# Side-chain edits in a nanobody directed at a PqqD family chaperone

The target, a PqqD family peptide modification chaperone from Dechloromonas agitata, had the sequence: MAHLRADAEILWREVDEGWIRFDTFSGTTLLLSPLARFVLSAIDESAEALSPAQIVELVLAEEGDADPADCFVEVESTLQILSGAELIEPCRL

The starting nanobody, 113 residues long, had the sequence: EVQLVESGGGVVQPGGSLRLSCVASRINLDLQFTAWYRQTPGNQRDWLATIFSSGSTKYADSVKGRFTVSRDNAKNTVYLQMNSLRPEDTALYYCRDFENNYWGQGTLVTVSS

The two are predicted to dock like this:
């Protein structure tokens, strides 16, 4: 249930800790983990809003066979961080 | 309140088969992912298998090729088909729903010669 804000005013830079995202409109700079960058990309590439469960499935498709429990906790935490930073927004249904 | 109820456990000989069921009330299992775990006394719960809303499945190495997870949407039930059972598969088996953070009560499987 998330959509990506328009990308035209955003600059990205890869660093050792993940990704720096600079919003040229607001002047805001954020450091995002590799998971956070992956989650944003998945949301951006999806024609439809994604639920936390769908995002976990996408993450685990990359990872092979693993206990989903830690992934679920990390995805939920990541979604809260991204929403609090206004990088994603809830969508209806 | 939402409940998950496991059933189908029992006593079986090595090499045998069992099918476990996880039936949900007040939630729709085909909109979520569901995972099976097992636990022996004194140990943490071990993850076994996951079925996602898409129907895609993942398995722990220890059960891959022997266990199959599936879902019957009409019955709101997730199954764990267990084949080629071994004494080390003896455990209390649980299903878990992550979106609503629910565990079932567990169903006991004993593999004994």
């Amino acid at each position: 249930m998330a959509h990506l804000r328009a990308d035209a005013e955003i600059l990205w830079r890869e660093v050792d800790e993940g990704w720096i995202r600079f919003d040229t409109f607001s002047g805001t700079t954020l450091l995002l983990s590799p998971l956070a960058r992956f989650v944003l990309s998945a949301i951006d590439e999806s024609a439809e809003a994604l639920s936390p469960a769908q995002i976990v499935e996408l993450v685990l498709a990359e990872e092979g066979d693993a206990d989903p429990a830690d992934c679920f906790v990390e995805v939920e935490s990541t979604l809260q961080i991204l929403s609090g930073a206004e990088l994603i927004e809830p969508c209806r249904l | 309140e939402v409940q998950l109820v496991e059933s189908g456990g029992g006593v079986v000989q090595p090499g045998g088969s069992l099918r476990l069921s996880c039936v949900a009330s007040r939630i729709n299992l085909d909109l979520q992912f569901t995972a099976w775990y097992r636990q022996t006394p004194g140990n943490q719960r071990d993850w076994l298998a996951t079925i996602f809303s898409s129907g895609s499945t993942k398995y722990a190495d220890s059960v891959k090729g022997r266990f199959t997870v599936s879902r019957d949407n009409a019955k709101n039930t997730v199954y764990l088909q267990m084949n080629s059972l071994r004494p080390e598969d003896t455990a209390l088996y649980y299903c878990r729903d992550f979106e609503n953070n629910y565990w079932g009560q567990g169903t006991l499987v004993t593999v004994s010669s």

Residues were numbered sequentially along each chain, without an antibody numbering scheme. The site comprised target A53, V56, E57, L60, P68, A69 and F72 in helices, and the acidic loop D65-A66-D67. Binder F33, F52 and F98 covered the helices, while framework Y37, W47 and K64 engaged the loop.

All structures and binding effects were computed, and none was tested experimentally. Each mutant was compared with the working design, the best so far, and its edits were kept only if it improved on that design.

## The helical surface and its edges

The first mutant combined F33L, K58N and F98I. In CDR1, F33 had packed on target A53, V56, P68 and F72, and in CDR3, F98 on P68, A69 and F72. K58, in CDR2, had lain against target D65 and hydrogen-bonded to the L60 backbone. The combination was predicted to be advantageous and became the working design. L33 retained target V56 and P68, I98 kept the same partners, N58 kept only D65, and binder T50 now reached P68. Smaller aliphatic side chains may have let the surfaces settle closer.

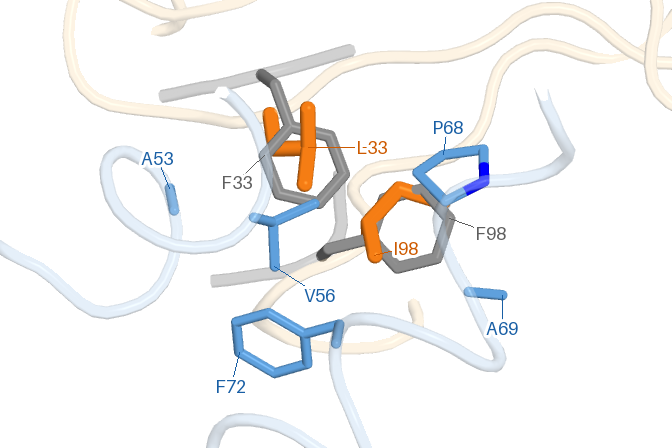
F33L and F98I beside target A53, V56, P68, A69 and F72, with old side chains gray, new ones orange and target residues blue. The close-ups each come from a single predicted structure, whose polar contacts are dashed; some don't hold up in repeat predictions, and the text doesn't count them.

S54V, Y59A and I98M altered a CDR2 serine hydrogen-bonded to target E57, a tyrosine grazing D65, and the isoleucine over P68, A69 and F72. This mutant was expected to reduce affinity. M98 kept those contacts, but binder S54 and S56 no longer supplied bonds to target E57, and T50 left P68. New bonds from binder S53 to E57 apparently did not compensate.

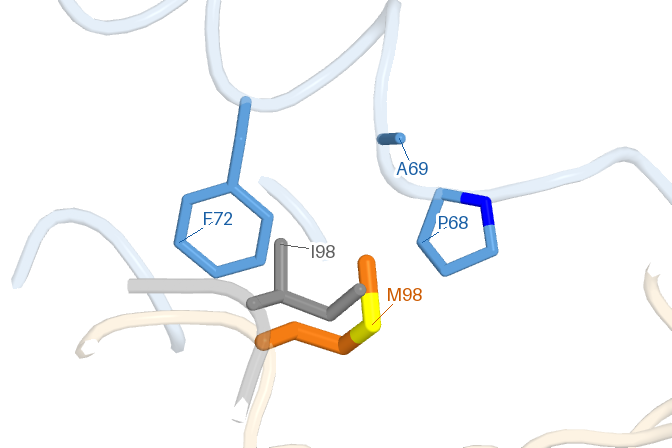
I98M beside target P68, A69 and F72.

S54M, N58S and Y59M changed the serine bonded to target E57 and the neighbors of D65. The predicted effect was damaging. M54 packed on target Q54 and E57, with a backbone bond to the latter, and S58 bonded to D65. Binder D61, however, approached target D65, so repulsion between carboxylates may have contributed.

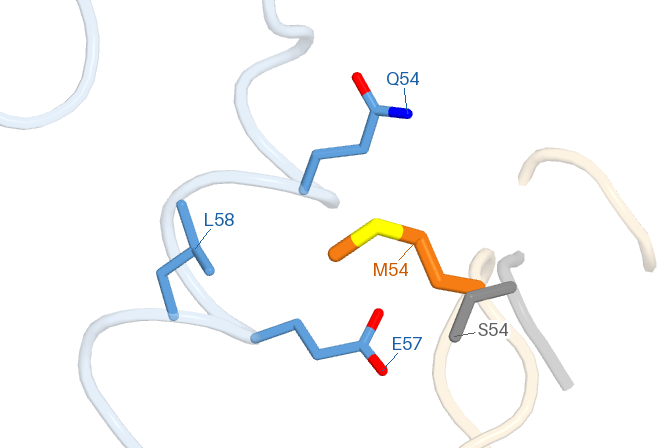
S54M beside target Q54, E57 and L58.

L33Y, T50I and F52Y replaced residues that had rested on target V56 and P68, on P68, and on V56, E57 and L60, respectively. Together they were predicted to be severely damaging. No reliable binding pose emerged, leaving crowding by the larger side chains as only a conjecture.

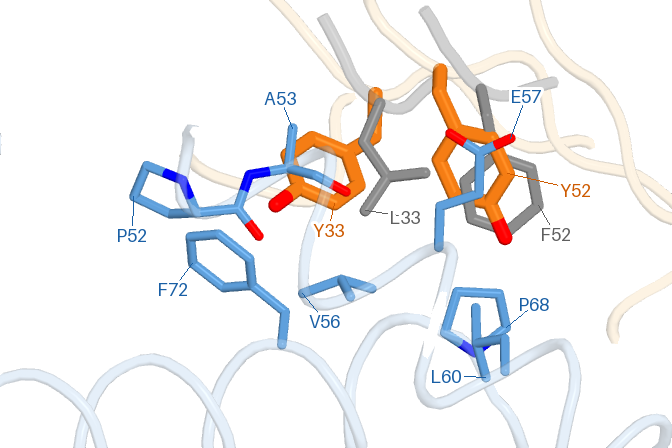
L33Y and F52Y beside target P52, A53, V56, E57, L60, P68 and F72.

## Target E57, the acidic loop and the CDR3 contacts

S54A and N58R removed the hydroxyl bonded to target E57 and the amide lying against D65. The pair was expected to reduce affinity. R58 formed a salt bridge with target D65, but A54 made no lasting contact, and binder L33, F52 and E99 lost target V56, L60 and A53, respectively. An ion pair at the edge seemed insufficient to offset these losses.

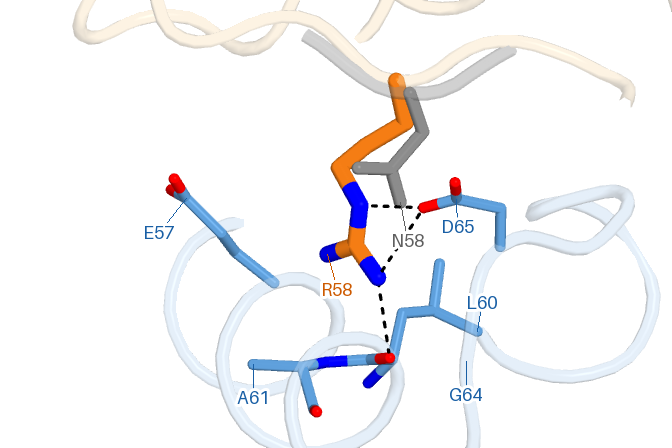
N58R beside target E57, L60, A61, G64 and D65.

In CDR3, I98S and E99M replaced the isoleucine covering target P68, A69 and F72 and the glutamate packed on A53 and F72. A large reduction in affinity was expected, and the complex could not be modeled with confidence. Serine probably offered too little nonpolar surface, although its effect was not separated from that of M99.

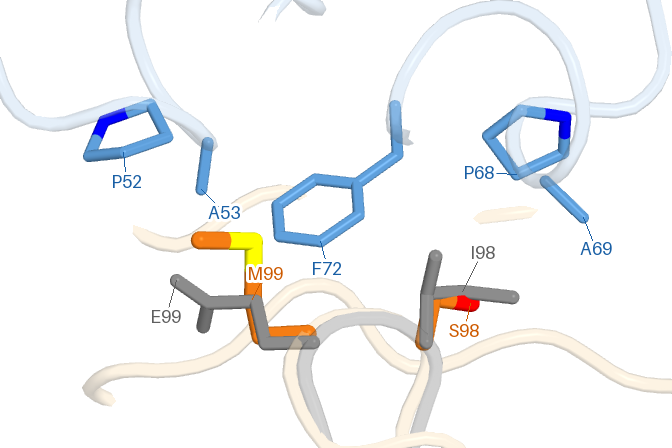
I98S and E99M, laid onto the earlier design's pose, beside target P52, A53, P68, A69 and F72.

N28I and T34V altered CDR1 residues without stable target contacts, while N58K replaced the asparagine against target D65. These edits were predicted to be tolerated, with no appreciable change. K58 packed on target L60 and D65 and bonded to the L60 backbone. This may have balanced the contacts lost between binder F52 and L60, S56 and E57, and E99 and A53.

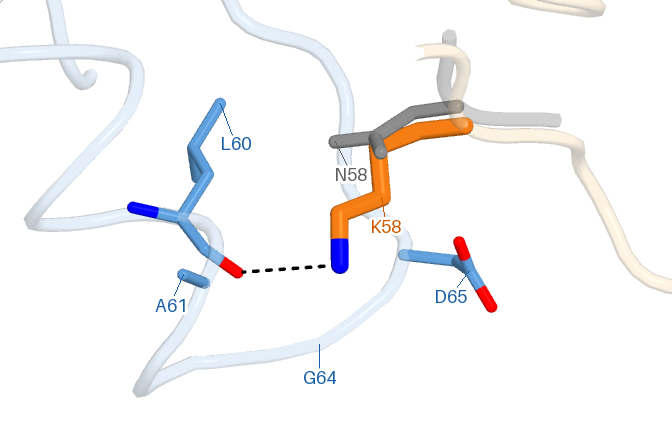
N58K beside target L60, A61, G64 and D65.

S54Y and S56K replaced serines that had each hydrogen-bonded to target E57. Modeling indicated a damaging effect. Y54 bonded to and packed on target Q54, K56 merely packed on E57, and binder E99 left A53. Short hydroxyl donors appeared to suit the glutamate better than a long, flexible cation.

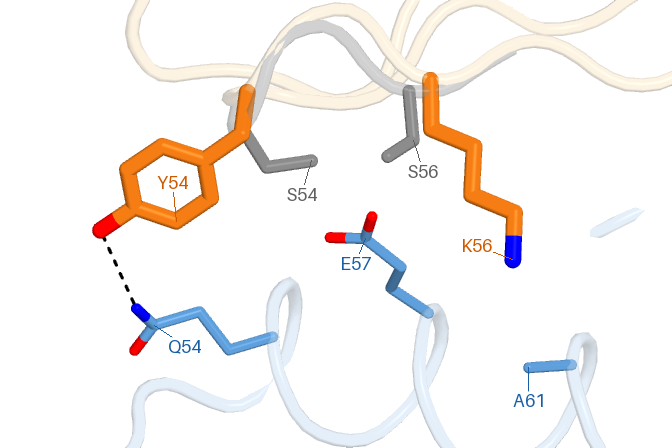
S54Y and S56K beside target Q54, E57 and A61.

With S54L and N58K, the residues bonded to target E57 and resting on D65 were again exchanged. Affinity was expected to fall. L54 packed on E57 and bonded to it through the backbone, while K58 stayed against D65. Since N58K had appeared in a tolerated mutant, loss of the serine hydroxyl was the likelier cause.

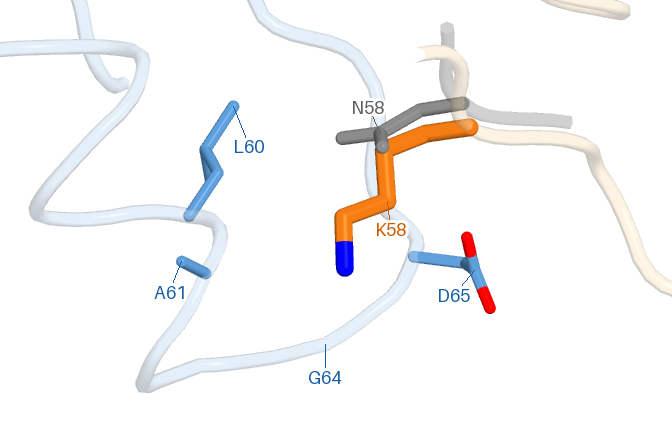
N58K beside target L60, A61, G64 and D65.

## Around target V56 and P68

T50N, F52Y and S56D changed residues that had touched target P68, the V56-E57-L60 surface, and E57, respectively. The set was predicted to be tolerated but brought no gain. N50 stayed on target P68, Y52 kept only E57, and D56 placed a like charge near that glutamate. Binder L33 also lost target V56, and I98 lost P68. These contacts did not explain the neutral result.

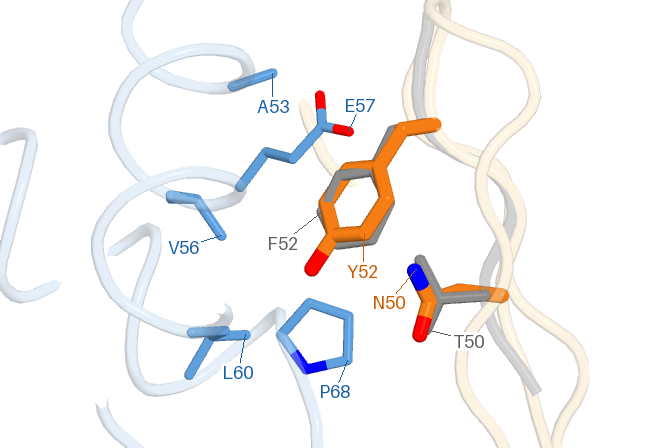
T50N and F52Y beside target A53, V56, E57, L60 and P68.

L33F, F52Y and Y59N affected both residues packed on target V56 and the tyrosine skimming D65. The prediction was strongly damaging. F33 met target A53, V56 and F72 but not P68, Y52 lost V56, and N59 only brushed G64. Binder I98 and E99 lost target F72 and A53, respectively, and binder D61 neared D65. Adjacent aromatic rings may have disturbed the fit, since F52Y had been tolerated alongside L33.

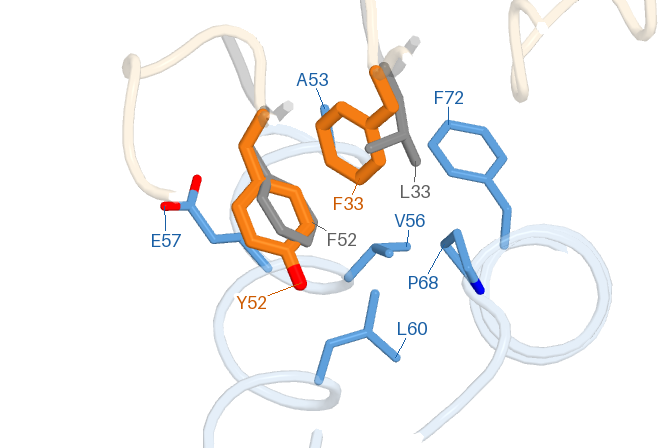
L33F and F52Y beside target A53, V56, E57, L60, P68 and F72.

L33V and F52M reduced the side chains covering target V56 and P68, and V56, E57 and L60. They were expected to reduce affinity. V33 touched only target F72, M52 kept E57 and L60, and binder E99 left A53. Neither new residue reached V56, suggesting that the patch was underfilled.

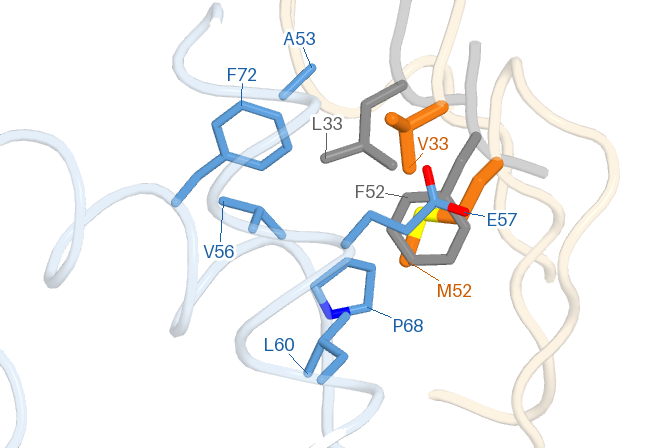
L33V and F52M beside target A53, V56, E57, L60, P68 and F72.

L29P in CDR1, with S53G and G55S in CDR2, involved residues lacking persistent target contacts. The mutant was predicted to be tolerated, leaving affinity about the same. Only G53 came marginally close to target E57, consistent with these positions lying outside the main interface.

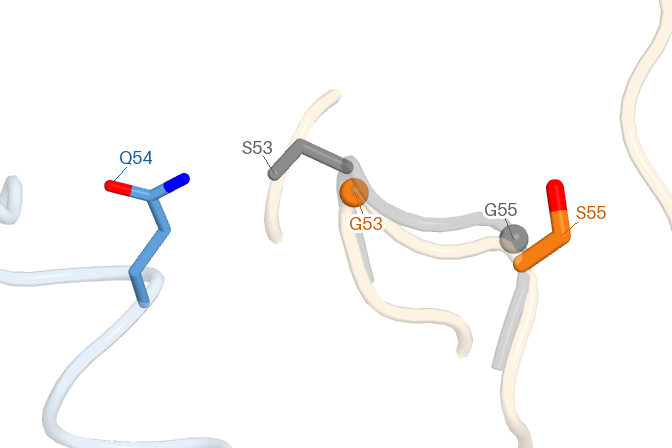
S53G and G55S near target Q54.

L33F and I98F restored the starting rings in place of residues packed on target V56 and P68, and on P68, A69 and F72; S53G changed a noncontacting serine. The result was predicted to be damaging. F33 gained target A53 and F72, but F98 lost F72, binder T50 left P68, and E99 left both A53 and F72. G53 grazed E57. As S53G had been tolerated before, the rings probably displaced useful neighbors.

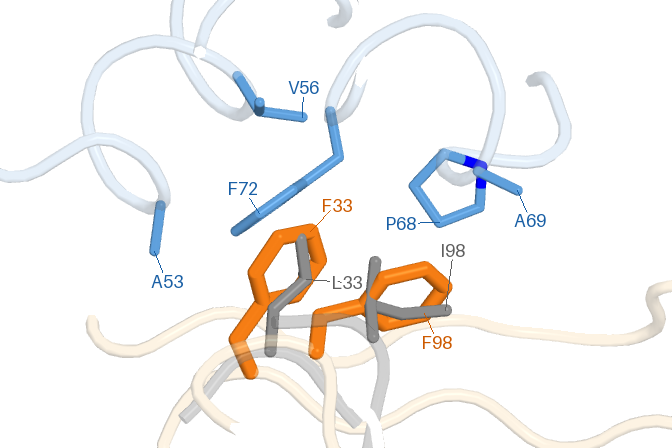
L33F and I98F beside target A53, V56, P68, A69 and F72.

## CDR2 and CDR3 beside target D65, P68 and F72

T50N and Y59F replaced the threonine on target P68 and the tyrosine at the fringe of D65. This pair was expected to enhance affinity and became the working design. N50 and F59 kept the same partners, while binder L33 lost target V56 and F52 lost L60. Binder N58 hydrogen-bonded to target D65 in this design, but the edited residues' own contacts offered no explanation for the gain.

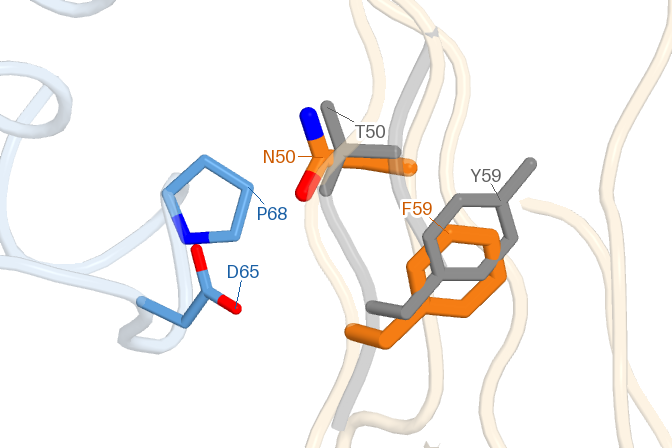
T50N and Y59F beside target D65 and P68.

S54N, N58K and E99F replaced the donors to target E57 and D65 and the glutamate on A53 and F72. Expected affinity dropped sharply. F99 kept its partners, but N54 scarcely reached E57, and K58 exchanged D65 for the L60 backbone. Binder S56 lost its bond to E57, and F52 shifted from V56 to L60. Losing hydrogen bonds to both carboxylates plausibly contributed.

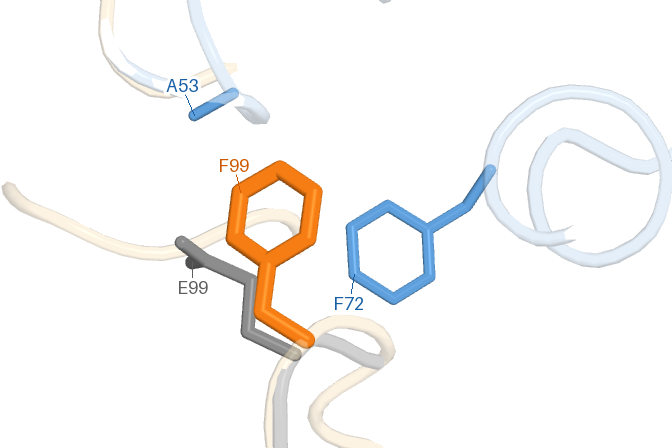
E99F beside target A53 and F72.

N50T and F59Y reverted the residues on target P68 and near D65, accompanied by N28I away from the interface. The mutant was predicted to be damaging. The edited positions kept their contacts, and binder F52 traded target V56 for L60. Because N28I had been tolerated earlier, this supported the N50-F59 pair without distinguishing its members.

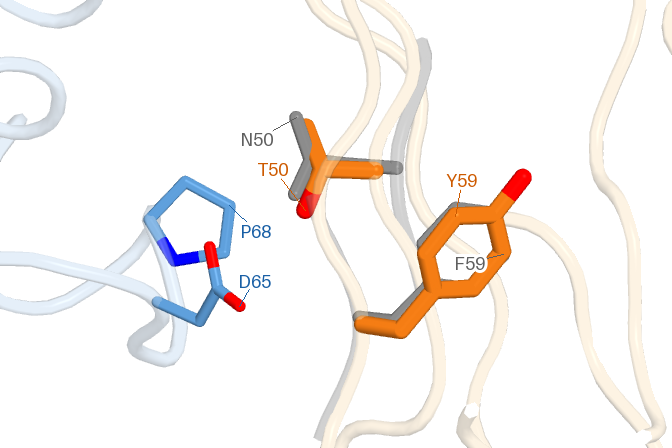
N50T and F59Y beside target D65 and P68.

N50Q and I98L made conservative changes to residues packed on target P68, with I98 also covering A69 and F72. They were predicted to be highly damaging. Both kept their partners, and binder F52 gained target L60, so the contacts did not account for the loss. The fit around the proline may have been sensitive to length and branching.

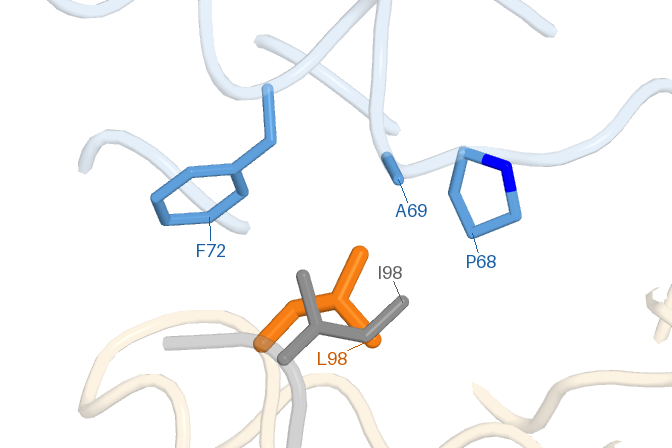
I98L beside target P68, A69 and F72.

N50L and F59W replaced the amide on target P68 and the ring bordering D65. A steep reduction in affinity was expected. L50 stayed on P68, W59 brushed target G64 and D65, binder F52 gained L60, and N58 bonded to the G64 backbone. However, binder K64 lost its salt bridge to target D65 and E99 left A53, possibly because the bulkier ring shifted the interface.

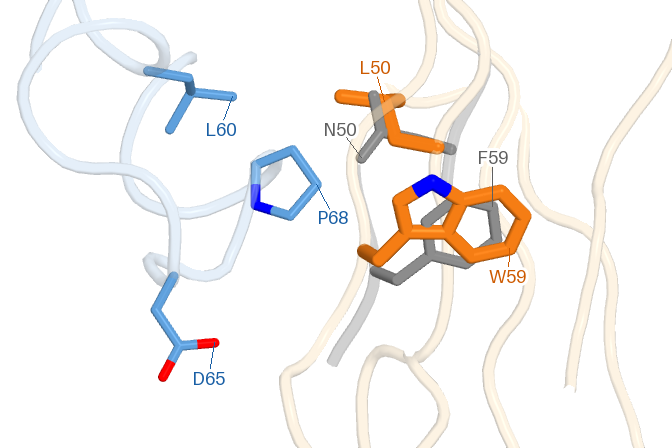
N50L and F59W beside target L60, D65 and P68.

## Requirements of the site

The best design carried F33L, T50N, K58N, Y59F and F98I. It was predicted to bind far better than the starting nanobody, with moderate confidence in the modeled interface.

Its sequence was: EVQLVESGGGVVQPGGSLRLSCVASRINLDLQLTAWYRQTPGNQRDWLANIFSSGSTNFADSVKGRFTVSRDNAKNTVYLQMNSLRPEDTALYYCRDIENNYWGQGTLVTVSS

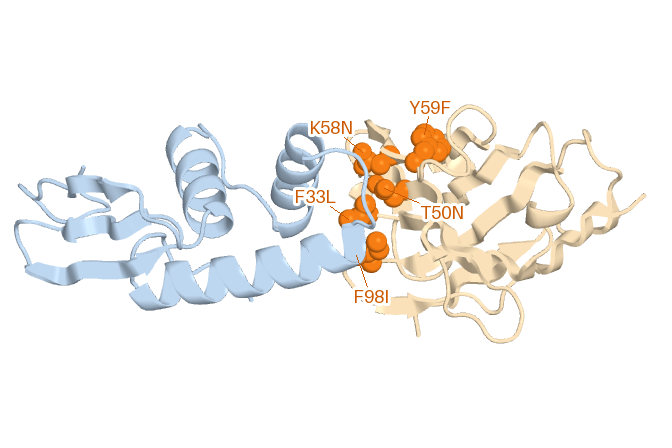
The final complex, with the target pale blue, the binder pale orange and side chains differing from the start shown as orange spheres.

The predictions favored medium-sized aliphatic residues over the target's nonpolar patch: binder L33 on P68, and I98 on P68, A69 and F72. Binder F52 covered target V56 and E57, and E99 packed on A53 and F72. Asparagine at binder position 50, paired with phenylalanine at 59, was preferred, whereas isoleucine, leucine and glutamine at 50 appeared only in much poorer mutants.

The target's carboxylates were best served by small neutral donors, with binder S54 and S56 on E57 and N58 on D65. Framework Y37 bonded to target D67, W47 packed along D65 to P68, and K64 paired with D65, although none of these three was varied.

The models argued against replacing S54, which always accompanied a loss, against aromatic rings at binder position 33, and against departing from isoleucine at 98. Adding positive charge at 56 or 58 brought no predicted gain. Because every mutant combined edits, these preferences remained inferences about individual positions.